Q: The target is a nucleotidyltransferase domain-containing protein from Actinomycetota.

Target sequence: MGSLPVTELRDLLTAHRAAVLDLLARRGAVNPRVFGSVARGDADTASDIDLLIELPGVRPGAELMAVLALAHELSELLGVKVDVVTNRLLRGGLSRAVQDDATPL

Starting nanobody, numbered sequentially along the chain: QVQLVESGGGLVQPGRSLRLSCAASGYSGVILRMAWYRQAPGKQRELVASISIDGSTRYADSVKGRFTISRDNGKNTVYLQMNSLKPEDTAVYYCNVDYSDYWGQGTQVTVSS

A model of the two together, with the target as the first chain:
Amino acid sequence: MGSLPVTELRDLLTAHRAAVLDLLARRGAVNPRVFGSVARGDADTASDIDLLIELPGVRPGAELMAVLALAHELSELLGVKVDVVTNRLLRGGLSRAVQDDATPL
Amino acid sequence: QVQLVESGGGLVQPGRSLRLSCAASGYSGVILRMAWYRQAPGKQRELVASISIDGSTRYADSVKGRFTISRDNGKNTVYLQMNSLKPEDTAVYYCNVDYSDYWGQGTQVTVSS
């Protein structure tokens, strides 16, 4: 499996936006933002989608498992690898450049 | 305070292999993602490979099939096995954890005939 072009990844997100948002909402995820190559529009050779979310109703001890479950479910839905992170799980938070490039889903 | 120490670089002929390692110290809690980036002279730093805590991996197209990323969670250490090295792989290699602004000094890889 080679990498999909960034434009195809953006089209994939657009085509499945309602299903993605519904899946996120069912798990209590809010404020989803895309970051990384898809957000920048770069000709990135990686085929992953990177999502930053918030899980305000999930206790800290359960957050990692929730993130991994979302990543799996979103990957199944979209047919491409999806990484999911929260600021609470990322020590020190995302880099400033990444945060500045993040765009709402 | 987080510190990242890369090692294992060197000068090698095309077609040879190198294994890089990077130890993360001063880190408290779970490291979700460990990654290798590289920067060639005059170019922007680019992602080479990443590995999540669950073992799933991501590779740049230019290195797929030649490079393998792995991690040892007990040591907070990430590795990059680089096989079939090409002159185009010449760069300083940096590791990064959790999409952070923390960077080490890097390790130079030079592939030259």

A: All the structures and binding outcomes here are computed predictions, and none is a measurement.

Q: The first step is Y99W in CDR3. The binder's Tyr99 rests against target Phe35 and Leu94, hydrogen-bonds to Asp83 and pairs backbones with Ser95. How does the variant bind compared with the starting design?

A: It is predicted to bind more tightly, and becomes the parent, the design on which substitutions are made. Trp99 lies against target Phe35, Asp50, Asp83 and Val85, with a hydrogen bond to Asp50. The larger ring probably covers this partly hydrophobic surface better while still offering a donor to an aspartate.

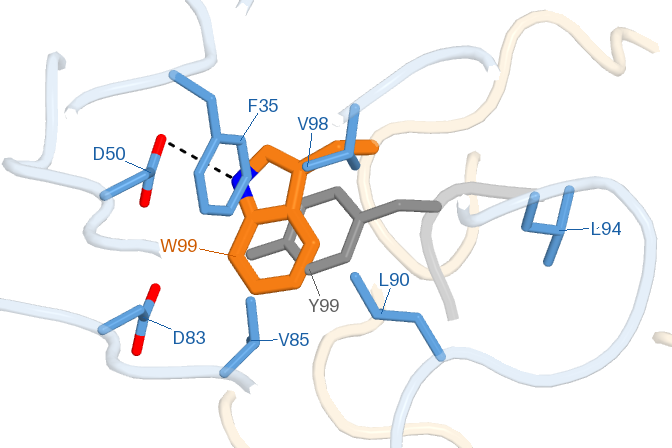
Y99W near target Phe35, Asp50, Asp83 and Val85, with the old side chain gray, the new one orange and target residues blue. Here and below, any dashes link polar atoms that lie close in one sampled model; the text goes by what most predictions agree on, which may be fewer bonds.

Q: The neighboring binder residue, Ser100, has no steady contact with the target. Does S100T gain or lose affinity?

A: It loses predicted affinity, so the parent stays. Thr100 reaches target Gly92, but its branched side chain may sit awkwardly against that loop.

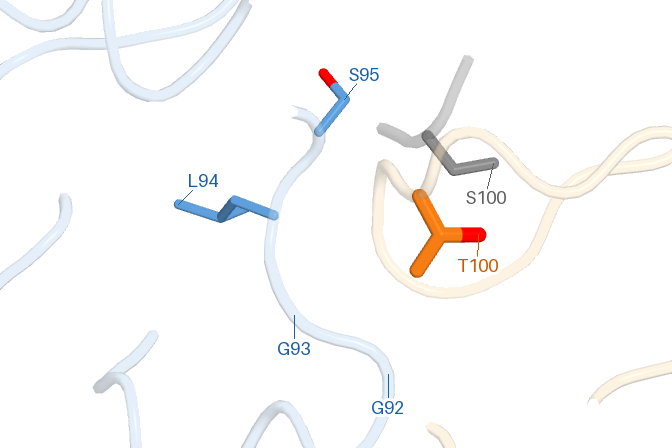
S100T beside target Gly92, Gly93, Leu94 and Ser95.

Q: The binder's Asp98, also in CDR3, lies against target Leu90. True or false: with D98N, the nanobody no longer binds as well as the parent.

A: False; it is predicted to bind better, and D98N is kept. Asn98 still meets Leu90, and a neutral amide is probably easier to place beside a leucine than a charge is. CDR1 also engages: binder Tyr27 hydrogen-bonds to the backbone of target Leu90, and binder Val30 both touches target Leu89 and pairs backbones with it.

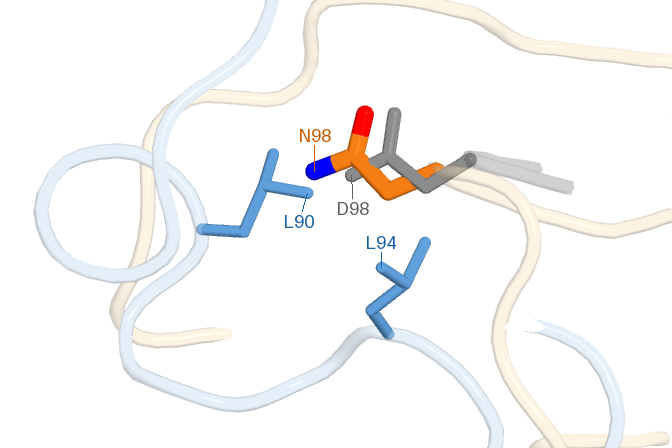
D98N with target Leu90 and Leu94.

Q: In this parent, Asp54 of the binder's CDR2 forms a salt bridge with target Lys81. How does D54G compare?

A: The modelled binding is weaker, and Asp54 stays. Glycine makes no lasting target contact. Losing the charge pair is a likely cost, and the loop may also become more flexible.

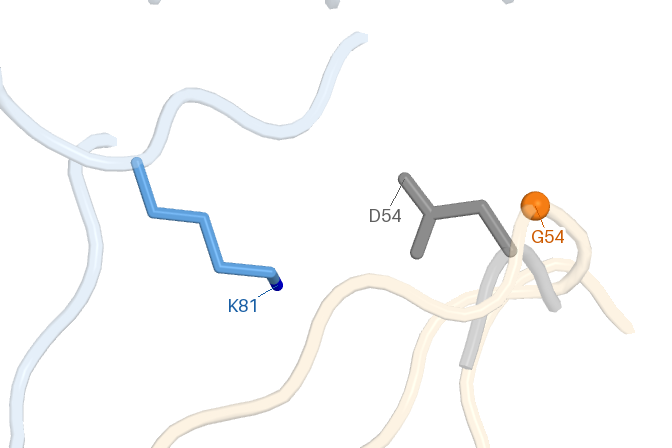
D54G near target Lys81.

Q: Ser52, in the same binder loop, hydrogen-bonds to target Asp83. Is affinity gained or lost with S52I?

A: It is gained in the prediction, making this the new parent. Ile52 presses against Asp83 without the hydrogen bond. Binder Ile53 and Asp54 now lie against target Leu68, and the backbone of binder Thr57 bonds to target Lys81. In exchange, the hydrogen bonds from binder Tyr27 and Val30 disappear, as does Trp99's packing on target Asp50. The benefit may come from reseating CDR2 as a whole.

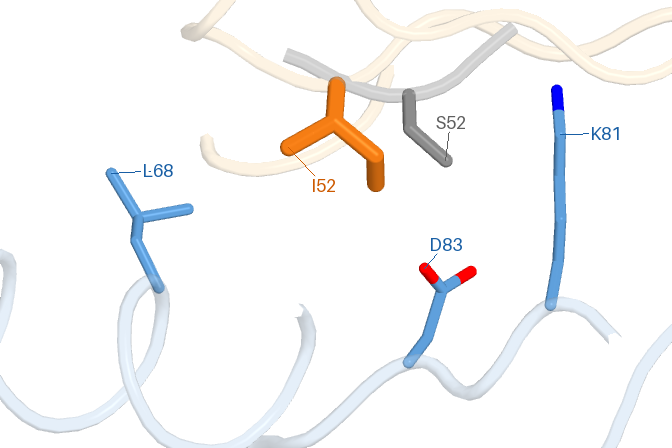
S52I among target Leu68, Lys81 and Asp83.

Q: Gly29 in the binder's CDR1 only grazes target Arg91. True or false: G29I binds less well than the parent.

A: True; it is predicted to bind far less well and is dropped. The variant has no reliable docked arrangement, so its contacts cannot be read. The loop may need glycine's small size or its backbone freedom.

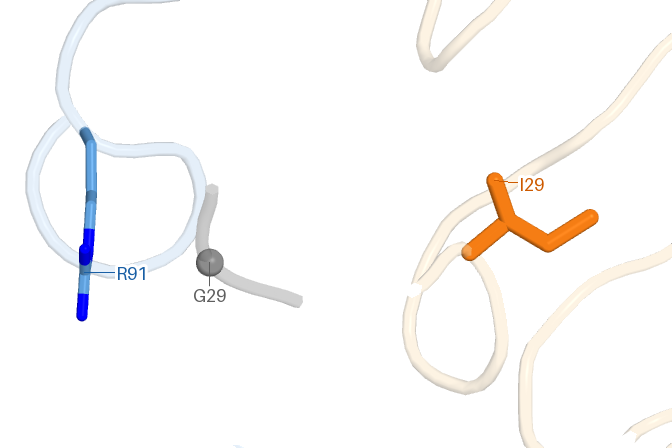
G29I laid onto the parent's pose, near target Arg91.

Q: The binder's Arg58, in CDR2, lies against target Asp48 and forms salt bridges with Asp48, Asp50 and Asp83. How does R58K bind by comparison?

A: It is expected to bind about as the parent does, and Arg58 is retained. Lys58 touches target Asp48 and Lys81 without the salt bridges. The backbone hydrogen bonds from binder Thr57 to target Lys81 and from binder Trp99 to target Ser95 also go. The contacts do not explain why this costs so little.

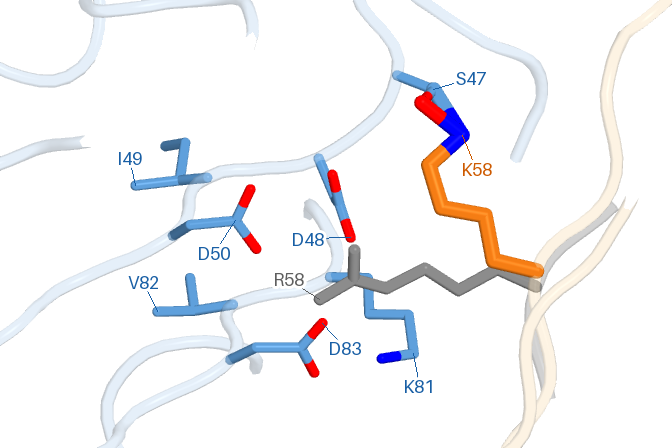
R58K with target Asp48, Asp50, Lys81 and Asp83.

Q: The binder's Ser100 now brushes target Gly93 and Ser95. Does S100V gain or lose affinity?

A: Predicted affinity falls sharply, so serine stays. Val100 sits against Gly93, while binder Asp101 loses its hydrogen bond to the backbone of target Arg96. Valine branches like threonine but has no hydroxyl, and may push this stretch of CDR3 out of position.

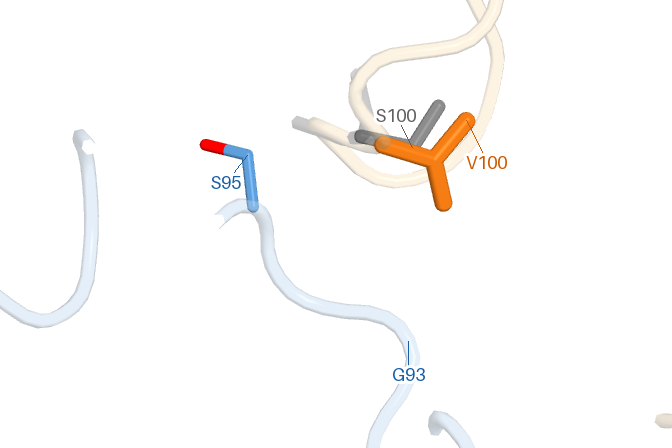
S100V beside target Gly93 and Ser95.

Q: That Asp101, in the binder's CDR3, rests on target Ser95 as well as bonding to the Arg96 backbone. True or false: D101L weakens binding.

A: True, and the predicted loss is large, so the parent stands. Leu101 only skims target Gly93 and Ser95, and its side chain cannot accept a hydrogen bond. A new bond between binder Ser56 and target Lys81 evidently does not compensate.

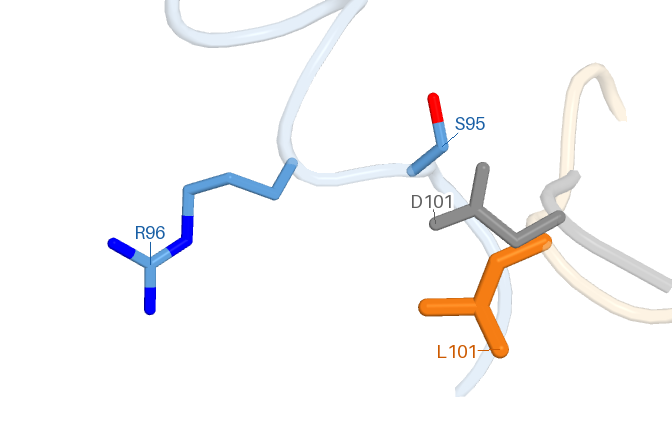
D101L next to target Ser95 and Arg96.

Q: D101Y replaces the same aspartate, with its contacts to target Ser95 and Arg96. How does this variant compare with the parent?

A: Its computed binding is far weaker, and it is set aside. Tyr101 lies on Ser95 but misses the Arg96 bond. Backbone-directed hydrogen bonds from binder Trp99 to target Ser95 and from binder Asp61 to target Ser3 are lost too. The hydroxyl on a long ring probably cannot reach where the short carboxylate does.

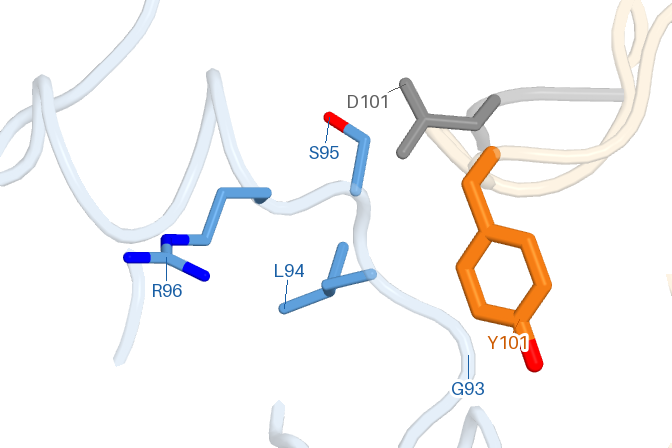
D101Y with target Gly93, Leu94, Ser95 and Arg96.

Q: The binder's Asp54 now sits against target Leu68. Does D54S gain or lose affinity?

A: It is predicted to lose affinity and is not kept. Ser54 still touches Leu68, though the distant binder Asp61 loses its bond to the backbone of target Ser3. Glycine and serine both remove a negative charge near target Lys81, which may matter, but the local contacts do not settle it.

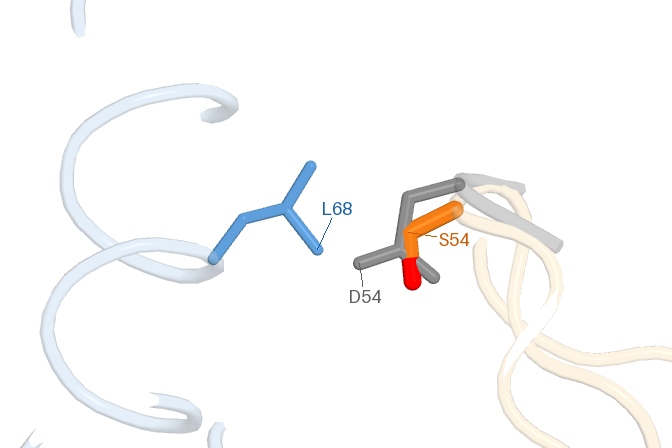
D54S beside target Leu68.

Q: R58H replaces the binder arginine that bridges to target Asp48, Asp50 and Asp83. True or false: it binds less well than the parent.

A: False; it is predicted to bind about as well, and the parent is unchanged. His58 bonds to the backbone of target Ala46 and touches Ser47 and Lys81. Binder Tyr27 and Ser28 gain hydrogen bonds to the target's Leu90 backbone and Arg91 respectively, while binder Thr57 and Trp99 lose backbone bonds to target Lys81 and Ser95. Taken with the lysine result, this suggests the salt bridges are dispensable.

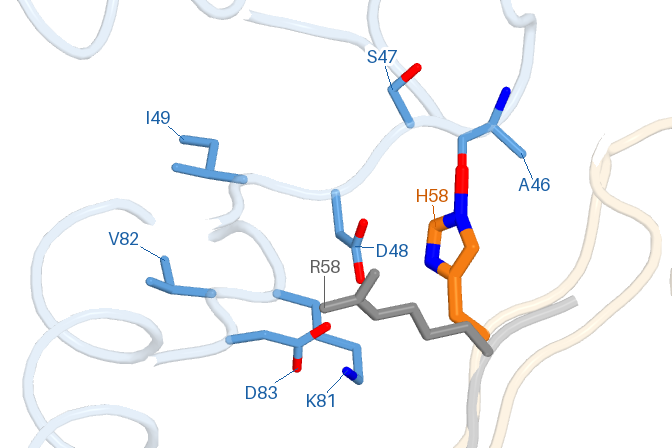
R58H among target Ala46, Ser47, Asp48 and Lys81.

Q: S100T is now made in a parent carrying D98N and S52I, where binder Ser100 lightly touches target Gly93 and Ser95. How does it bind?

A: More weakly than the parent in the model, so Ser100 remains. Thr100 makes the same light contacts, but binder Trp99 loses a backbone hydrogen bond to Ser95. Branching here seems to disturb the neighbors' grip even when the hydroxyl is preserved.

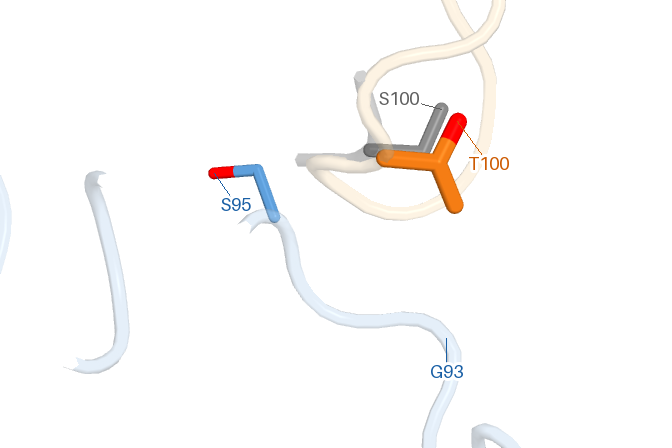
S100T near target Gly93 and Ser95.

Q: G29F replaces the binder glycine at the edge of target Arg91. Is affinity gained or lost?

A: Predicted affinity is lost, though less than with isoleucine, and glycine stays. Phe29 lies against Arg91, normally a reasonable partner for an aromatic ring. Both results fit a loop that prefers glycine, with isoleucine's branching close to the backbone perhaps the harder to accommodate.

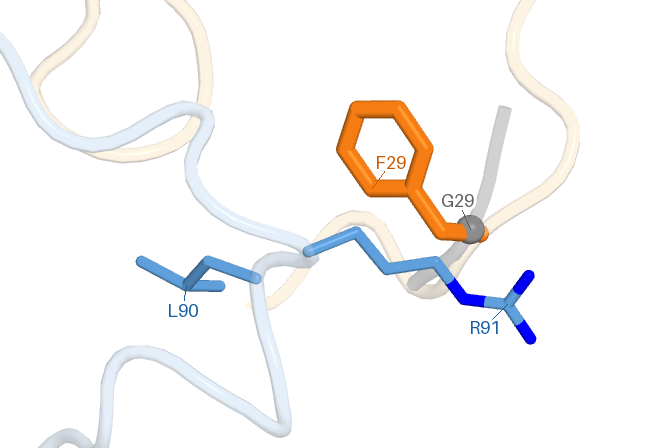
G29F with target Leu90 and Arg91.

Q: Ile53 in the binder's CDR2 nestles against target Leu68. True or false: with I53H, binding falls below the parent's.

A: True; the prediction puts it far below, and Ile53 is retained. His53 contacts target Leu64 instead, and binder Trp99 loses a backbone bond to target Ser95. A polar ring is probably a poor match for these helix leucines.

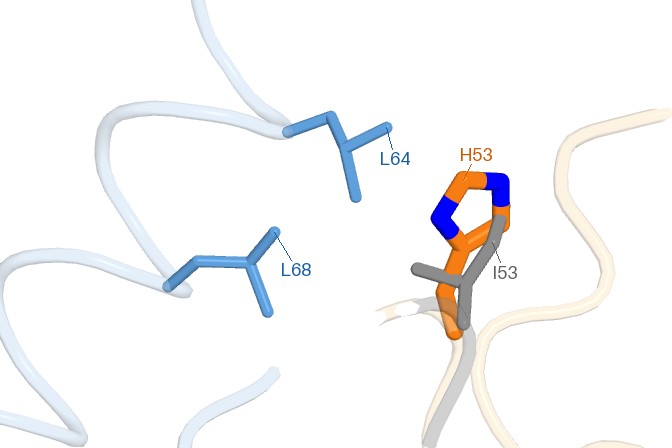
I53H beside target Leu64 and Leu68.

Q: The binder's Trp99 now contacts target Phe35, Asp83, Val85, Leu90 and Leu94, and its backbone bonds to Ser95. How does W99V compare with the parent?

A: It is predicted to bind far more weakly and is discarded. No dependable pose emerges. Valine is hydrophobic, but probably much too small to span the surface the indole covers.

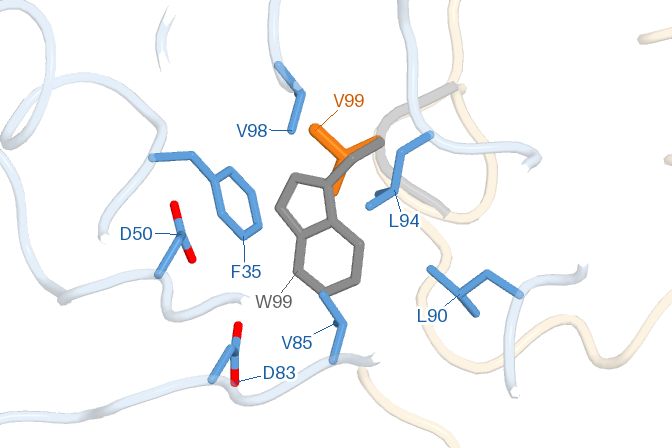
W99V laid onto the parent's pose, with target Phe35, Asp83, Val85, Leu90 and Leu94.

Q: D101T changes the binder aspartate that touches target Ser95 and bonds to the Arg96 backbone. Does it gain or lose affinity?

A: It loses computed affinity, though less than leucine or tyrosine does, and Asp101 stays. Thr101 keeps the Ser95 contact without the Arg96 bond, and binder Trp99 loses a backbone bond to Ser95. A small polar residue seems only a partial stand-in for the carboxylate.

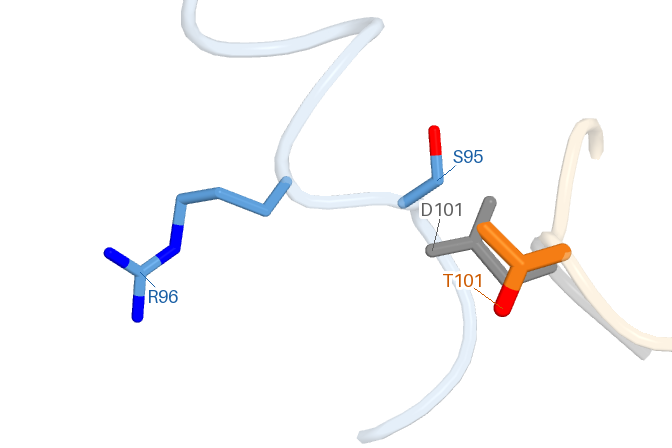
D101T next to target Ser95 and Arg96.

Q: Tyr27 in the binder's CDR1 has only a glancing contact with target Leu90. True or false: Y27K binds less well than the parent.

A: False; predicted binding is about the same, and the parent is kept. Lys27 is equally peripheral, which probably explains the tolerance. Binder Asp61 and Trp99 lose backbone-directed bonds to target Ser3 and Ser95 at no clear cost, so those losses alone are unlikely to explain other outcomes.

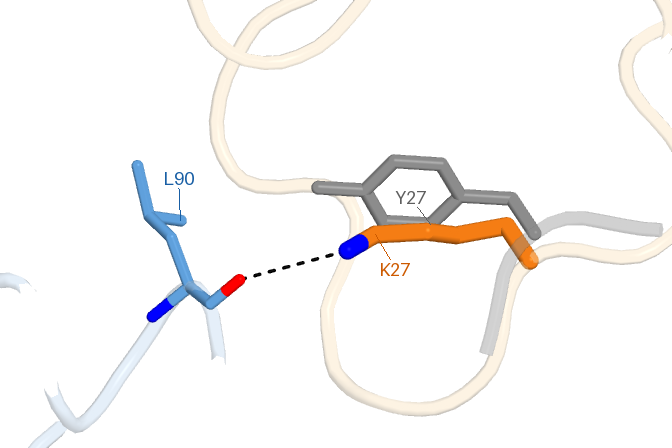
Y27K near target Leu90.

Q: W99N replaces the binder tryptophan lying across target Phe35, Asp83, Val85, Leu90 and Leu94. How does this variant bind relative to the parent?

A: Far more weakly in the prediction, so Trp99 stays. The model finds no trustworthy placement. Small side chains, polar or nonpolar, fare badly here, which points to a need for a broad aromatic surface.

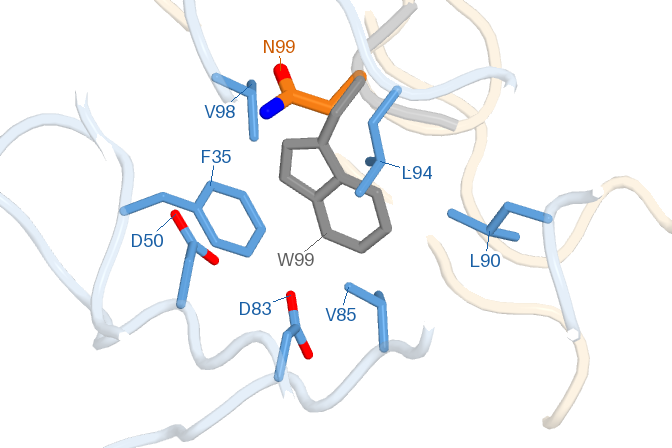
W99N laid onto the parent's pose, with target Phe35, Asp83, Val85, Leu90 and Leu94.

Q: Which design is best overall?

A: The one carrying Y99W, D98N and S52I. It is predicted to bind far better than the starting nanobody, and its interface is modelled with confidence.

Final sequence: QVQLVESGGGLVQPGRSLRLSCAASGYSGVILRMAWYRQAPGKQRELVASIIIDGSTRYADSVKGRFTISRDNGKNTVYLQMNSLKPEDTAVYYCNVNWSDYWGQGTQVTVSS

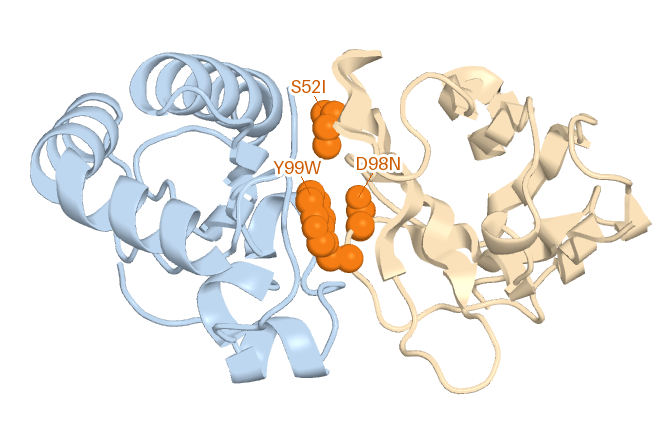
The final complex, with the target pale blue, the binder pale orange and the side chains that differ from the start as orange spheres.

Q: What does this target want from a binder?

A: The predictions favor a large aromatic at binder position 99, tryptophan over tyrosine, covering target Phe35, Val85, Leu90 and Leu94 while its backbone pairs with Ser95. Around it they favor neutral Asn98 against target Leu90, unbranched Ser100, and Asp101 to accept a hydrogen bond from the target's Arg96 backbone.

In CDR2 they favor Ile52 against target Asp83, hydrophobic Ile53 against target Leu68, and aspartate over glycine or serine at 54. Binder Val30 and Leu32 add nonpolar contacts around target Val85, Leu89 and Leu90, and framework Asp61 bonds to target Ser3, though these positions are untested. Binder positions 27 and 58 tolerate the substitutions tried, despite Arg58's salt bridges.

The predictions argue against shrinking the binder's Trp99, adding bulk at Gly29, branching at 100, putting a polar ring at 53, and replacing Asp101, especially with a large hydrophobic side chain.